Variants of a minibinder against archaeal prefoldin subunit beta

The target was prefoldin subunit beta from Archaea.

Target sequence: MLPNSLLKQPVGAIRISEEASAEEIQSLARELQILRSQIQTISSQNSEYGITVEALSNQDPERPVYRSLGNILLEVDDRQSLESELKDAQDALKEHLSRLVEREESIRKRYEEMVESYERA

Starting binder sequence: MISVTVPLAGDDRETIAAAFEEALRQVRQVLREAGLDPENVIILVIPDDEEGTATAYALVFIQ

The two are predicted to dock like this:
């Protein structure tokens, strides 16, 4: 071999770099799983709030609607205020969901970049 | 979603109240079985006269 170009890289340094990248890839994959589970949960809660708001808005205004206080029921005296409260809660869920989706997209992009880089090394 | 639907067997006040209380009791039990504290959950009982039912909706809220 020619003296100029024949020094081998230290094997230990290469293996340490590959192990650190593999560990970070695994960490990102786990974070993605957690985020996707949270997105599913918040999306389901958003859907359930929507169903409940629809049921409340379609309900006969002559019929009482009840809200729990512990193990007893209290008649709702201001139905429009209740509906507004539920819609505000749903808007908070939508905002939370939007932030989780943005984070998942960011982590997924980094994961894909690191996997591509690792496979080419 | 945790919800419980019970039949409304009539339109009289006592029958409606009994159905609502039963729906509340059942949904609170379902919440406990799911590991949720019913005291931290908004529960609404809403009648549906077309279906002849009352539904207790348990809204697990994250703030």
């Amino acid at each position: 071999m020619l003296p100029n170009s024949l020094l081998k890289q230290p094997v230990g340094a290469i293996r340490i770099s590959e192990e650190a990248s593999a560990e970070e890839i695994q960490s990102l994959a786990r974070e993605l799983q957690i985020l996707r589970s949270q997105i599913q949960t918040i999306s389901s809660q958003n859907s359930e709030y929507g169903i409940t708001v629809e049921a409340l808005s379609n309900q006969d205004p002559e019929r009482p609607v009840y809200r729990s206080l512990g193990n007893i029921l209290l008649e709702v005296d201001d139905r429009q205020s209740l509906e507004s409260e539920l819609k505000d809660a749903q808007d908070a869920l939508k905002e939370h969901l939007s932030r989780l989706v943005e984070r998942e997209e960011s982590i997924r992009k980094r994961y894909e970049e690191m996997v591509e880089s690792y496979e080419r090394a | 979603m945790i919800s419980v639907t019970v039949p409304l067997a009539g339109d009289d006040r006592e029958t409606i109240a009994a159905a609502f209380e039963e729906a509340l009791r059942q949904v609170r039990q379902v919440l406990r079985e799911a590991g949720l504290d019913p005291e931290n959950v908004i529960i609404l009982v809403i009648p549906d006269d077309e279906e002849g039912t009352a539904t207790a909706y348990a809204l697990v809220f994250i703030q």

All complexes of target and binder described here were computer models, and the outcomes drawn from them are predictions, not measurements.

1. I43V left the modelled interface essentially unchanged, and the starting design remained the incumbent. Ile43, in the binder's second strand, was hydrogen-bonded backbone to backbone with target Ser68. Valine kept that pairing and rested against the serine as well. Both side chains are beta-branched and suit a strand, which probably made them interchangeable here.

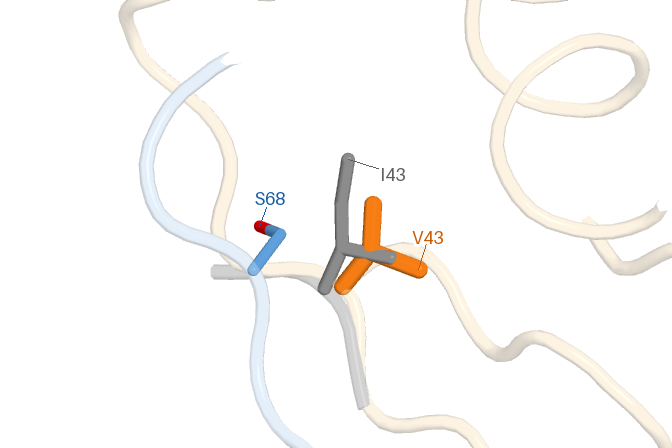
I43V beside target Ser68, with the old side chain in gray, the new one in orange and the target in blue. Dashes in these pictures mark polar contacts in a single prediction; the text counts only contacts that most of the models share.

2. With D11H + V60M, the modelled interface neither improved nor deteriorated, and the pair was dropped. Binder loop residue 11 went from no steady contact to grazing target Arg63. In the third strand, Val60 had only brushed target Gln45 and Tyr49, whereas Met60 made a backbone hydrogen bond to Tyr49. Binder Ile62 also settled against target Ala89, but these additions brought no net benefit.

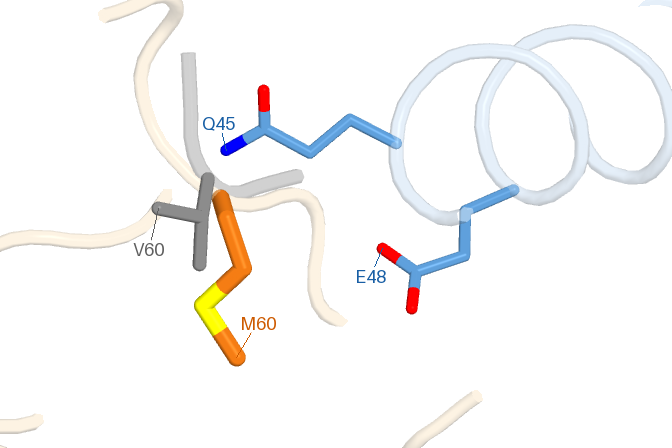
The V60M swap, shown with target Gln45 and Glu48.

3. I42L improved the modelled interface, and this variant became the incumbent. On the binder's second strand, Ile42 had scarcely reached target Arg67 and Glu85, while Leu42 packed against Arg67. Leucine branches one carbon farther from the backbone, which may have put its bulk within better reach of the arginine's aliphatic stem.

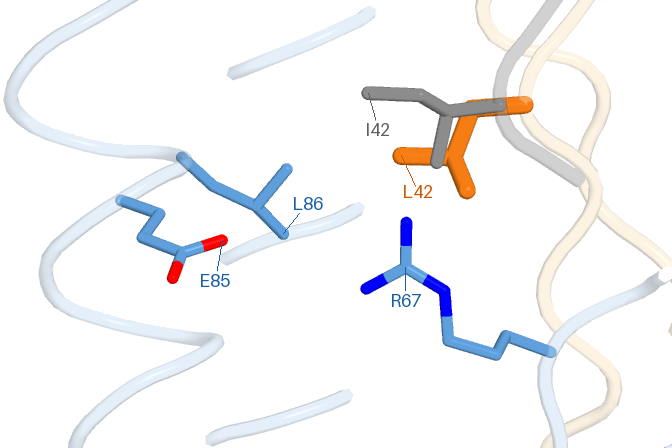
I42L among target Arg67, Glu85 and Leu86.

4. After R28S, the modelled interface deteriorated, so the arginine stayed. From the binder's first helix, Arg28 had hydrogen-bonded to the backbone of target Gly70 and leaned on Asn71. Serine made no lasting contact, and binder Leu24 lost its hold on target Asn71 and Ile72. New contacts from binder Met1, Glu39 and Val41 did not compensate. A side chain this short may have left the helix poorly seated against the target loop.

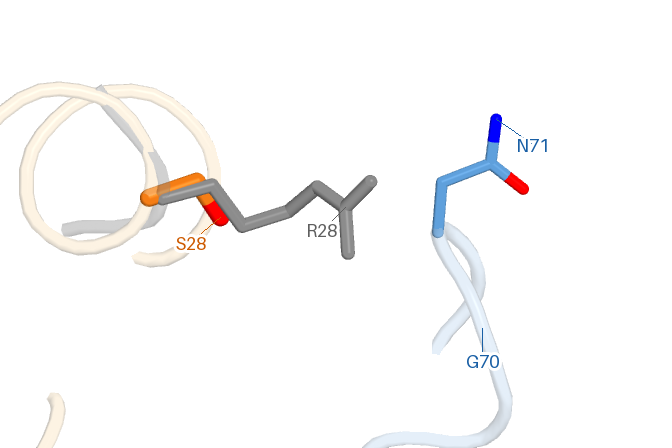
R28S next to target Gly70 and Asn71.

5. F20A improved the modelled interface by a wide margin and was carried forward. Both Phe20 and Ala20, on the binder's first helix, lay against target Tyr66, so the differences appeared nearby. Binder Val45 now reached Tyr66, and binder Pro47 gained a backbone hydrogen bond to target Gln59 and contact with Pro64. Binder Asp49 also no longer sat near the like charge of target Asp60. The phenyl ring had probably crowded the tyrosine and kept the second strand from settling.

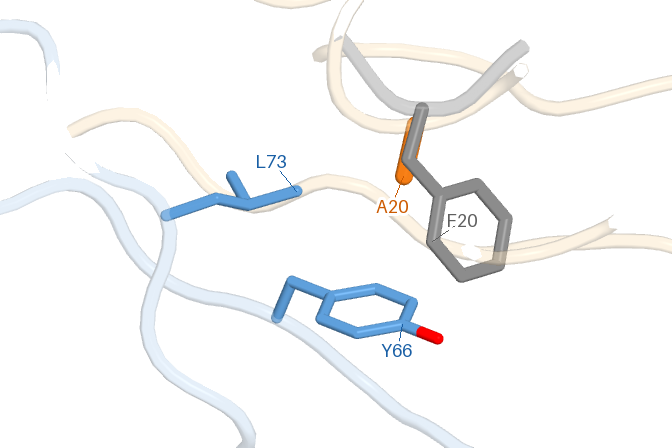
F20A with target Tyr66 and Leu73.

6. The swap I62L made no appreciable difference to the modelled interface and was not kept. Near the binder's C-terminus, Ile62 had skimmed target Gln45, Tyr49 and Ala89, and leucine skimmed only Gln45. A loop residue so loosely engaged presumably had little to lose from a change of shape.

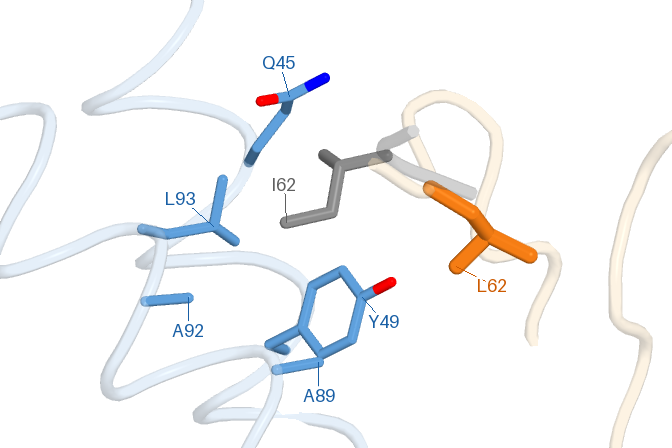
I62L near target Gln45, Tyr49, Ala89, Ala92 and Leu93.

7. With L59R, the modelled interface deteriorated sharply, and the incumbent stood. Leu59, on the binder's third strand, had nestled against Glu48, Tyr49, Thr52 and Leu86 of the target's helices. Arginine still touched Tyr49 and Thr52 and added hydrogen bonds to Thr52 and the Glu48 backbone, but gave up packing with Glu48 and Leu86. Those bonds probably could not repay the cost of stripping water from a large charged group.

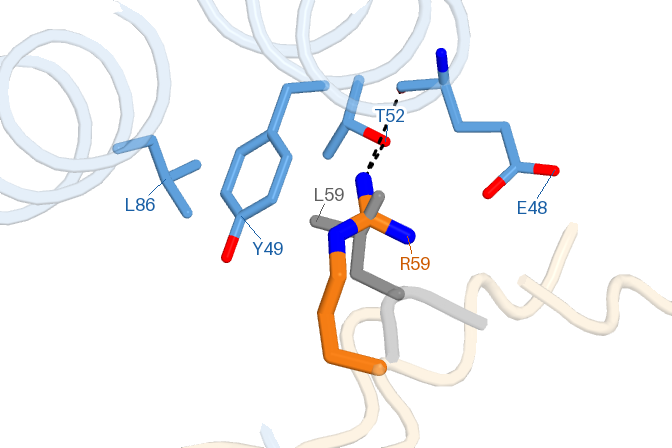
L59R against target Glu48, Tyr49, Thr52 and Leu86.

8. I46V left the modelled interface about level, and isoleucine was retained. At this second-strand position, Ile46 had covered target Ala55, Leu56 and Gln59. Valine, one carbon smaller, held only Gln59, while binder Tyr57 picked up target Ile51. Either that gain offset the loss, or the extra reach of isoleucine mattered little.

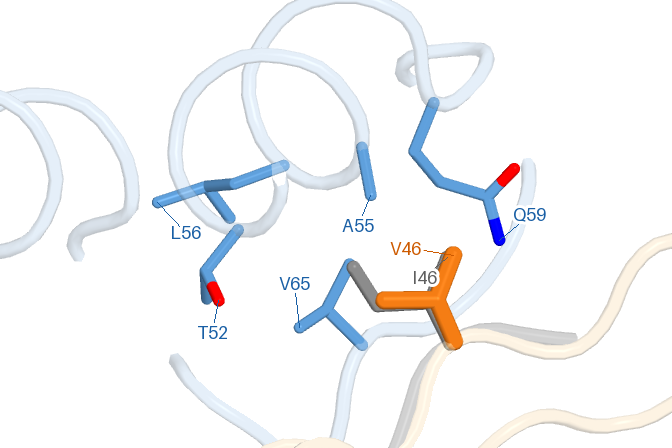
I46V with target Thr52, Ala55, Leu56, Gln59 and Val65.

9. V41F improved the modelled interface and joined the incumbent. Valine and phenylalanine alike made only glancing contact with target Ser68 from the binder's second strand. The one gain lay elsewhere, between binder Ile62 and target Ala89, and it had also appeared in variant 2 without benefit. The contacts therefore did not explain this result.

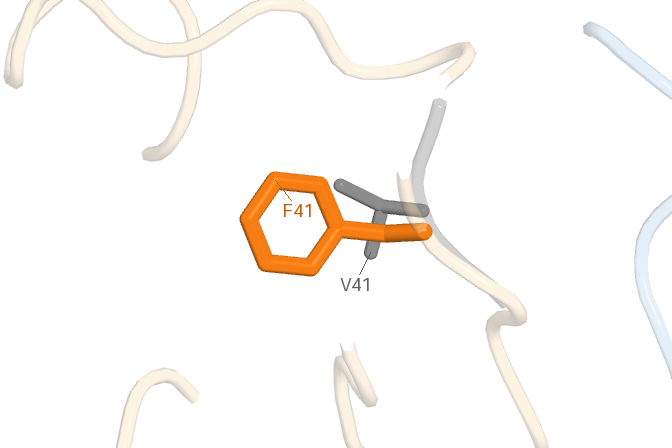
V41F on the binder, with no target residue close enough to be drawn.

10. With L24F + L44I, the modelled interface improved, and both swaps were carried forward. On the binder's first helix, Phe24 kept the leucine's contacts with target Asn71, Ile72 and Leu73 and added Ser68. On the second strand, Leu44 had touched target Arg67 and Leu82, whereas Ile44 lay against Thr52, Leu82 and Leu86, a largely nonpolar patch suited to an aliphatic side chain. Binder Met1 and Glu39 gained contacts with target Ile51 and Gly70, respectively, and binder Asp11 lost a backbone hydrogen bond to target Arg63. Better packing was a plausible cause, but neither swap could be credited alone.

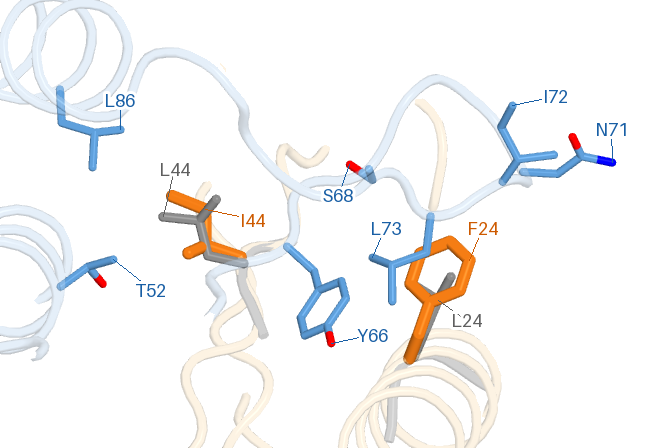
L24F + L44I amid target Thr52, Tyr66, Ser68, Asn71, Ile72, Leu73 and Leu86.

11. I43Q + F61A had no clear effect on the modelled interface, and neither was adopted. Binder Gln43 preserved the backbone pairing with target Ser68 and added some packing there, much as valine had, again suggesting that the main chain did the work. In the binder's terminal loop, Phe61 had by now only a marginal contact with target Tyr49, as did alanine, so the ring seemed dispensable.

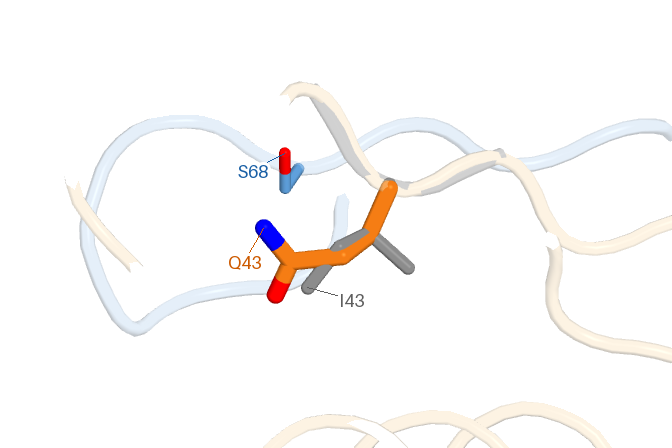
I43Q alongside target Ser68.

12. After A17V, the modelled interface held steady, and so did the incumbent. Either residue on the binder's first helix merely grazed target Tyr66. Binder Leu59 gained contact with target Leu86 while binder Val45 lost it with Tyr66, so the added bulk seemed to redistribute the packing without strengthening it.

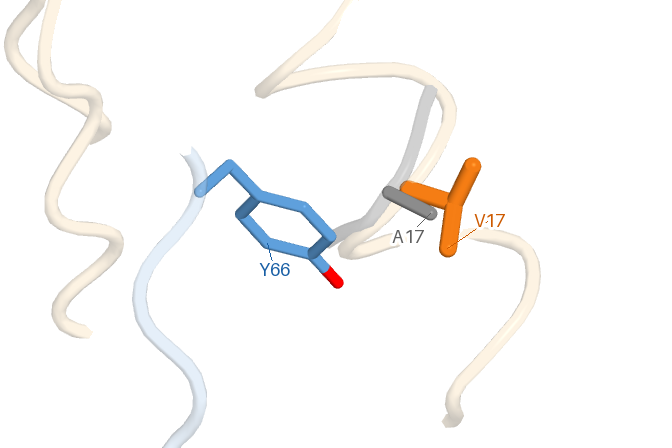
A17V near target Tyr66.

13. The pair A20S + F24N left the modelled interface much as it was and was set aside. Binder Ser20 lay against target Tyr66 as alanine had, consistent with a preference for a small residue. Binder Asn24 kept only target Leu73 from the phenylalanine's partners. Binder Arg28 and Glu39 also lost packing with target Asn71 and Gly70, while binder Leu59 gained target Leu86. The broad footprint of Phe24 was apparently not essential, at least alongside Ser20.

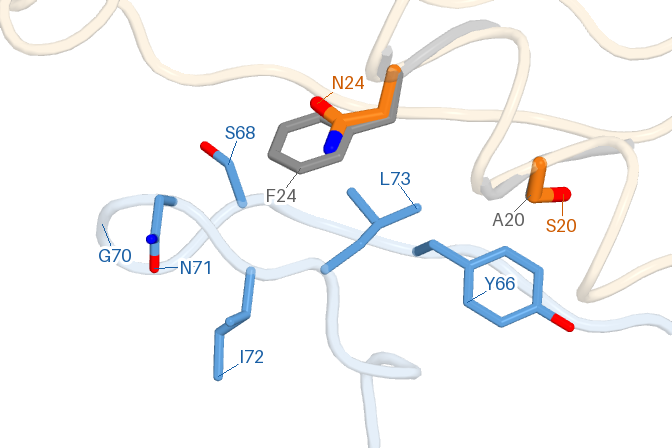
A20S + F24N with target Tyr66, Ser68, Gly70, Asn71, Ile72 and Leu73.

14. I44F made the modelled interface deteriorate severely and was rejected. Binder Phe44 retained the isoleucine's contacts with target Thr52, Leu82 and Leu86 and added Arg67, and binder Asp11 regained its backbone bond to target Arg63. However, binder Leu42, Tyr57 and Ile62 came away from target Arg67, Thr52 and Ala89, respectively. The ring probably acted as a wedge in a space that accommodated leucine or isoleucine, making its own contacts at the expense of others.

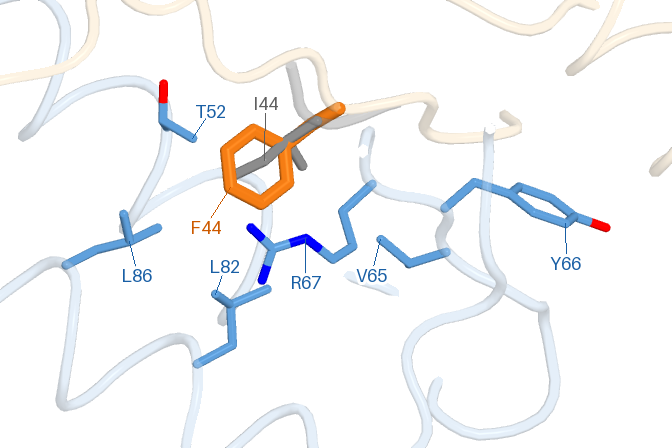
I44F among target Thr52, Val65, Tyr66, Arg67, Leu82 and Leu86.

15. With E39L + I62Y, the modelled interface was no better and no worse, and the incumbent stayed. In a binder loop, Leu39 touched target Gly70 just as glutamate had. Binder Ile62 had rested on target Tyr49, Ala89 and Leu93, whereas tyrosine lay on Ala92 and Leu93 and hydrogen-bonded to His96. Binder Arg28 meanwhile lost its bond to the target Gly70 backbone. These gains and losses may have cancelled, or each may have been minor.

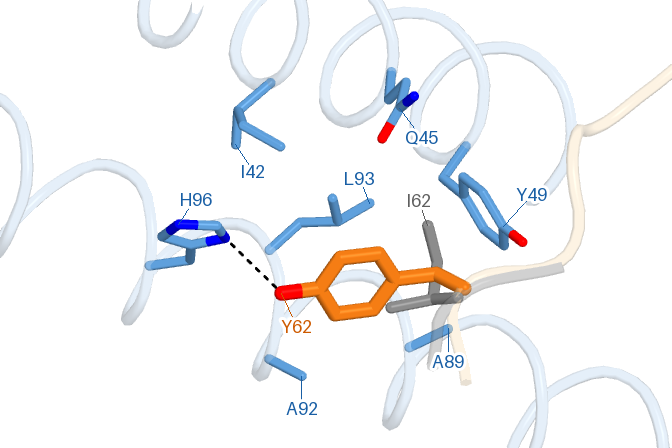
I62Y with target Ile42, Gln45, Tyr49, Ala89, Ala92, Leu93 and His96.

16. R28L produced no real change in the modelled interface and was not retained. Leucine lost the arginine's hydrogen bond to target Gly70 and its contact with Asn71. Binder Glu39 also left Gly70, while binder Asp11 gained a backbone bond to target Arg63. The arginine's contacts were thus dispensable in this design. The contrast with R28S could reflect leucine's greater bulk and helix propensity, or an incumbent that had since become more tolerant.

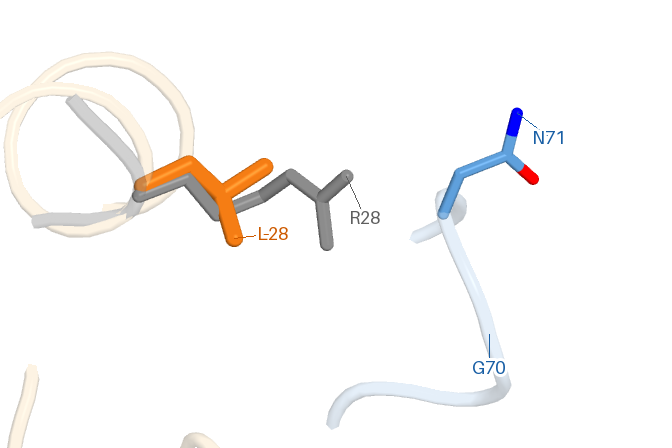
R28L beside target Gly70 and Asn71.

17. F24M kept the modelled interface on a par with the incumbent, which retained phenylalanine. Binder Met24 reached the same target residues, Ser68, Asn71, Ile72 and Leu73, so a flexible nonpolar chain appeared able to stand in for the ring. Elsewhere, binder Ile16 and Leu59 gained contacts, and Met1 and Glu39 each lost some packing.

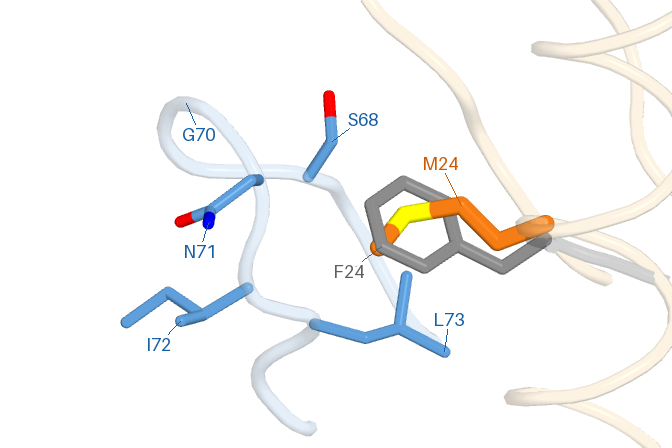
F24M against target Ser68, Gly70, Asn71, Ile72 and Leu73.

18. Following E21D, the modelled interface was effectively the same, and glutamate stayed. Glu21, on the binder's first helix, had rested against target Leu73, which the shorter aspartate hardly reached. This contact between an acidic side chain and a leucine probably contributed little.

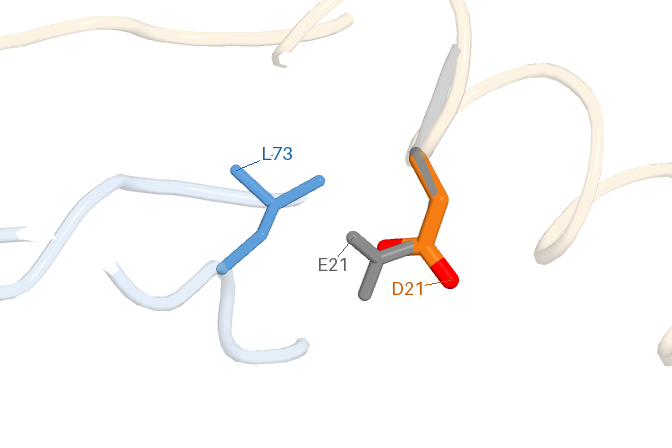
E21D next to target Leu73.

19. With A17V + L59Y, the modelled interface deteriorated steeply, and both swaps were discarded. Binder Val17 still only brushed target Tyr66. Binder Tyr59 kept the leucine's contacts with target Glu48, Tyr49 and Thr52 and hydrogen-bonded to Thr52 and the Glu48 backbone. Yet binder Met1, Ile44 and Val45 lost contact with target Ile51, Thr52 and Tyr66, respectively. Because A17V alone had been neutral on the same incumbent, L59Y was the likely cause. Like arginine, tyrosine seemed too large or too polar for this site, despite its hydrogen bonds.

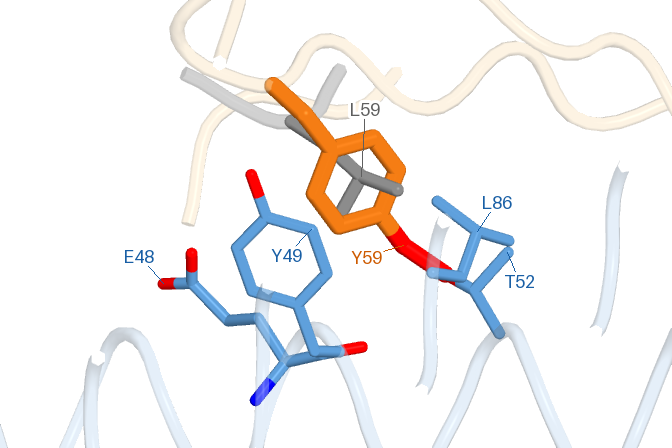
L59Y facing target Glu48, Tyr49, Thr52 and Leu86.

The best design overall was variant 10, which carried F20A + L24F + V41F + I42L + L44I. Its modelled interface was greatly improved over the start and was predicted with confidence.

Final binder sequence: MISVTVPLAGDDRETIAAAAEEAFRQVRQVLREAGLDPENFLIIVIPDDEEGTATAYALVFIQ

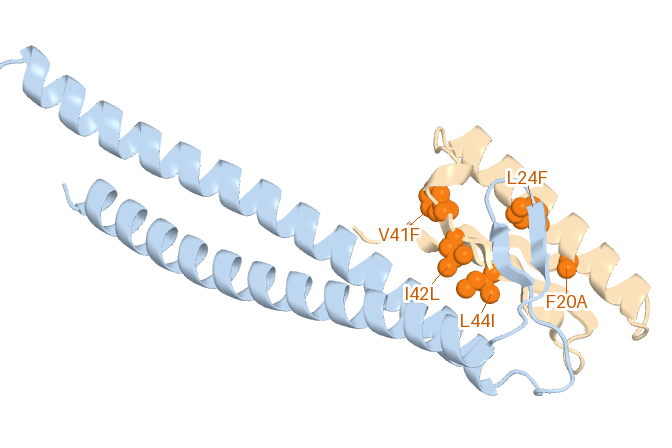
The whole final complex, with the target in pale blue, the binder in pale orange and the side chains that differ from the start as orange spheres.

Against this target, the predictions favored a binder whose second strand paired with the target's strand, through backbone hydrogen bonds from binder residues 43 and 45 to target Ser68 and Tyr66. Around that pairing they favored medium-sized aliphatic side chains: Leu42 against target Arg67, Ile44 against target Thr52, Leu82 and Leu86, and Leu59 against target Glu48, Tyr49 and Thr52. Binder position 20 did best with a small residue opposite target Tyr66, and phenylalanine was preferred to valine at 41 for reasons the contacts did not reveal.

Binder position 24 covered target Asn71 to Leu73 equally well with phenylalanine or methionine, and positions 43, 46 and 62 tolerated the swaps tried. The models argued against serine at binder position 28 and, most strongly, against phenylalanine at 20 or 44 and arginine or tyrosine at 59. At those three sites, a side chain that fitted appeared to matter more for predicted binding than extra bulk or extra hydrogen bonds.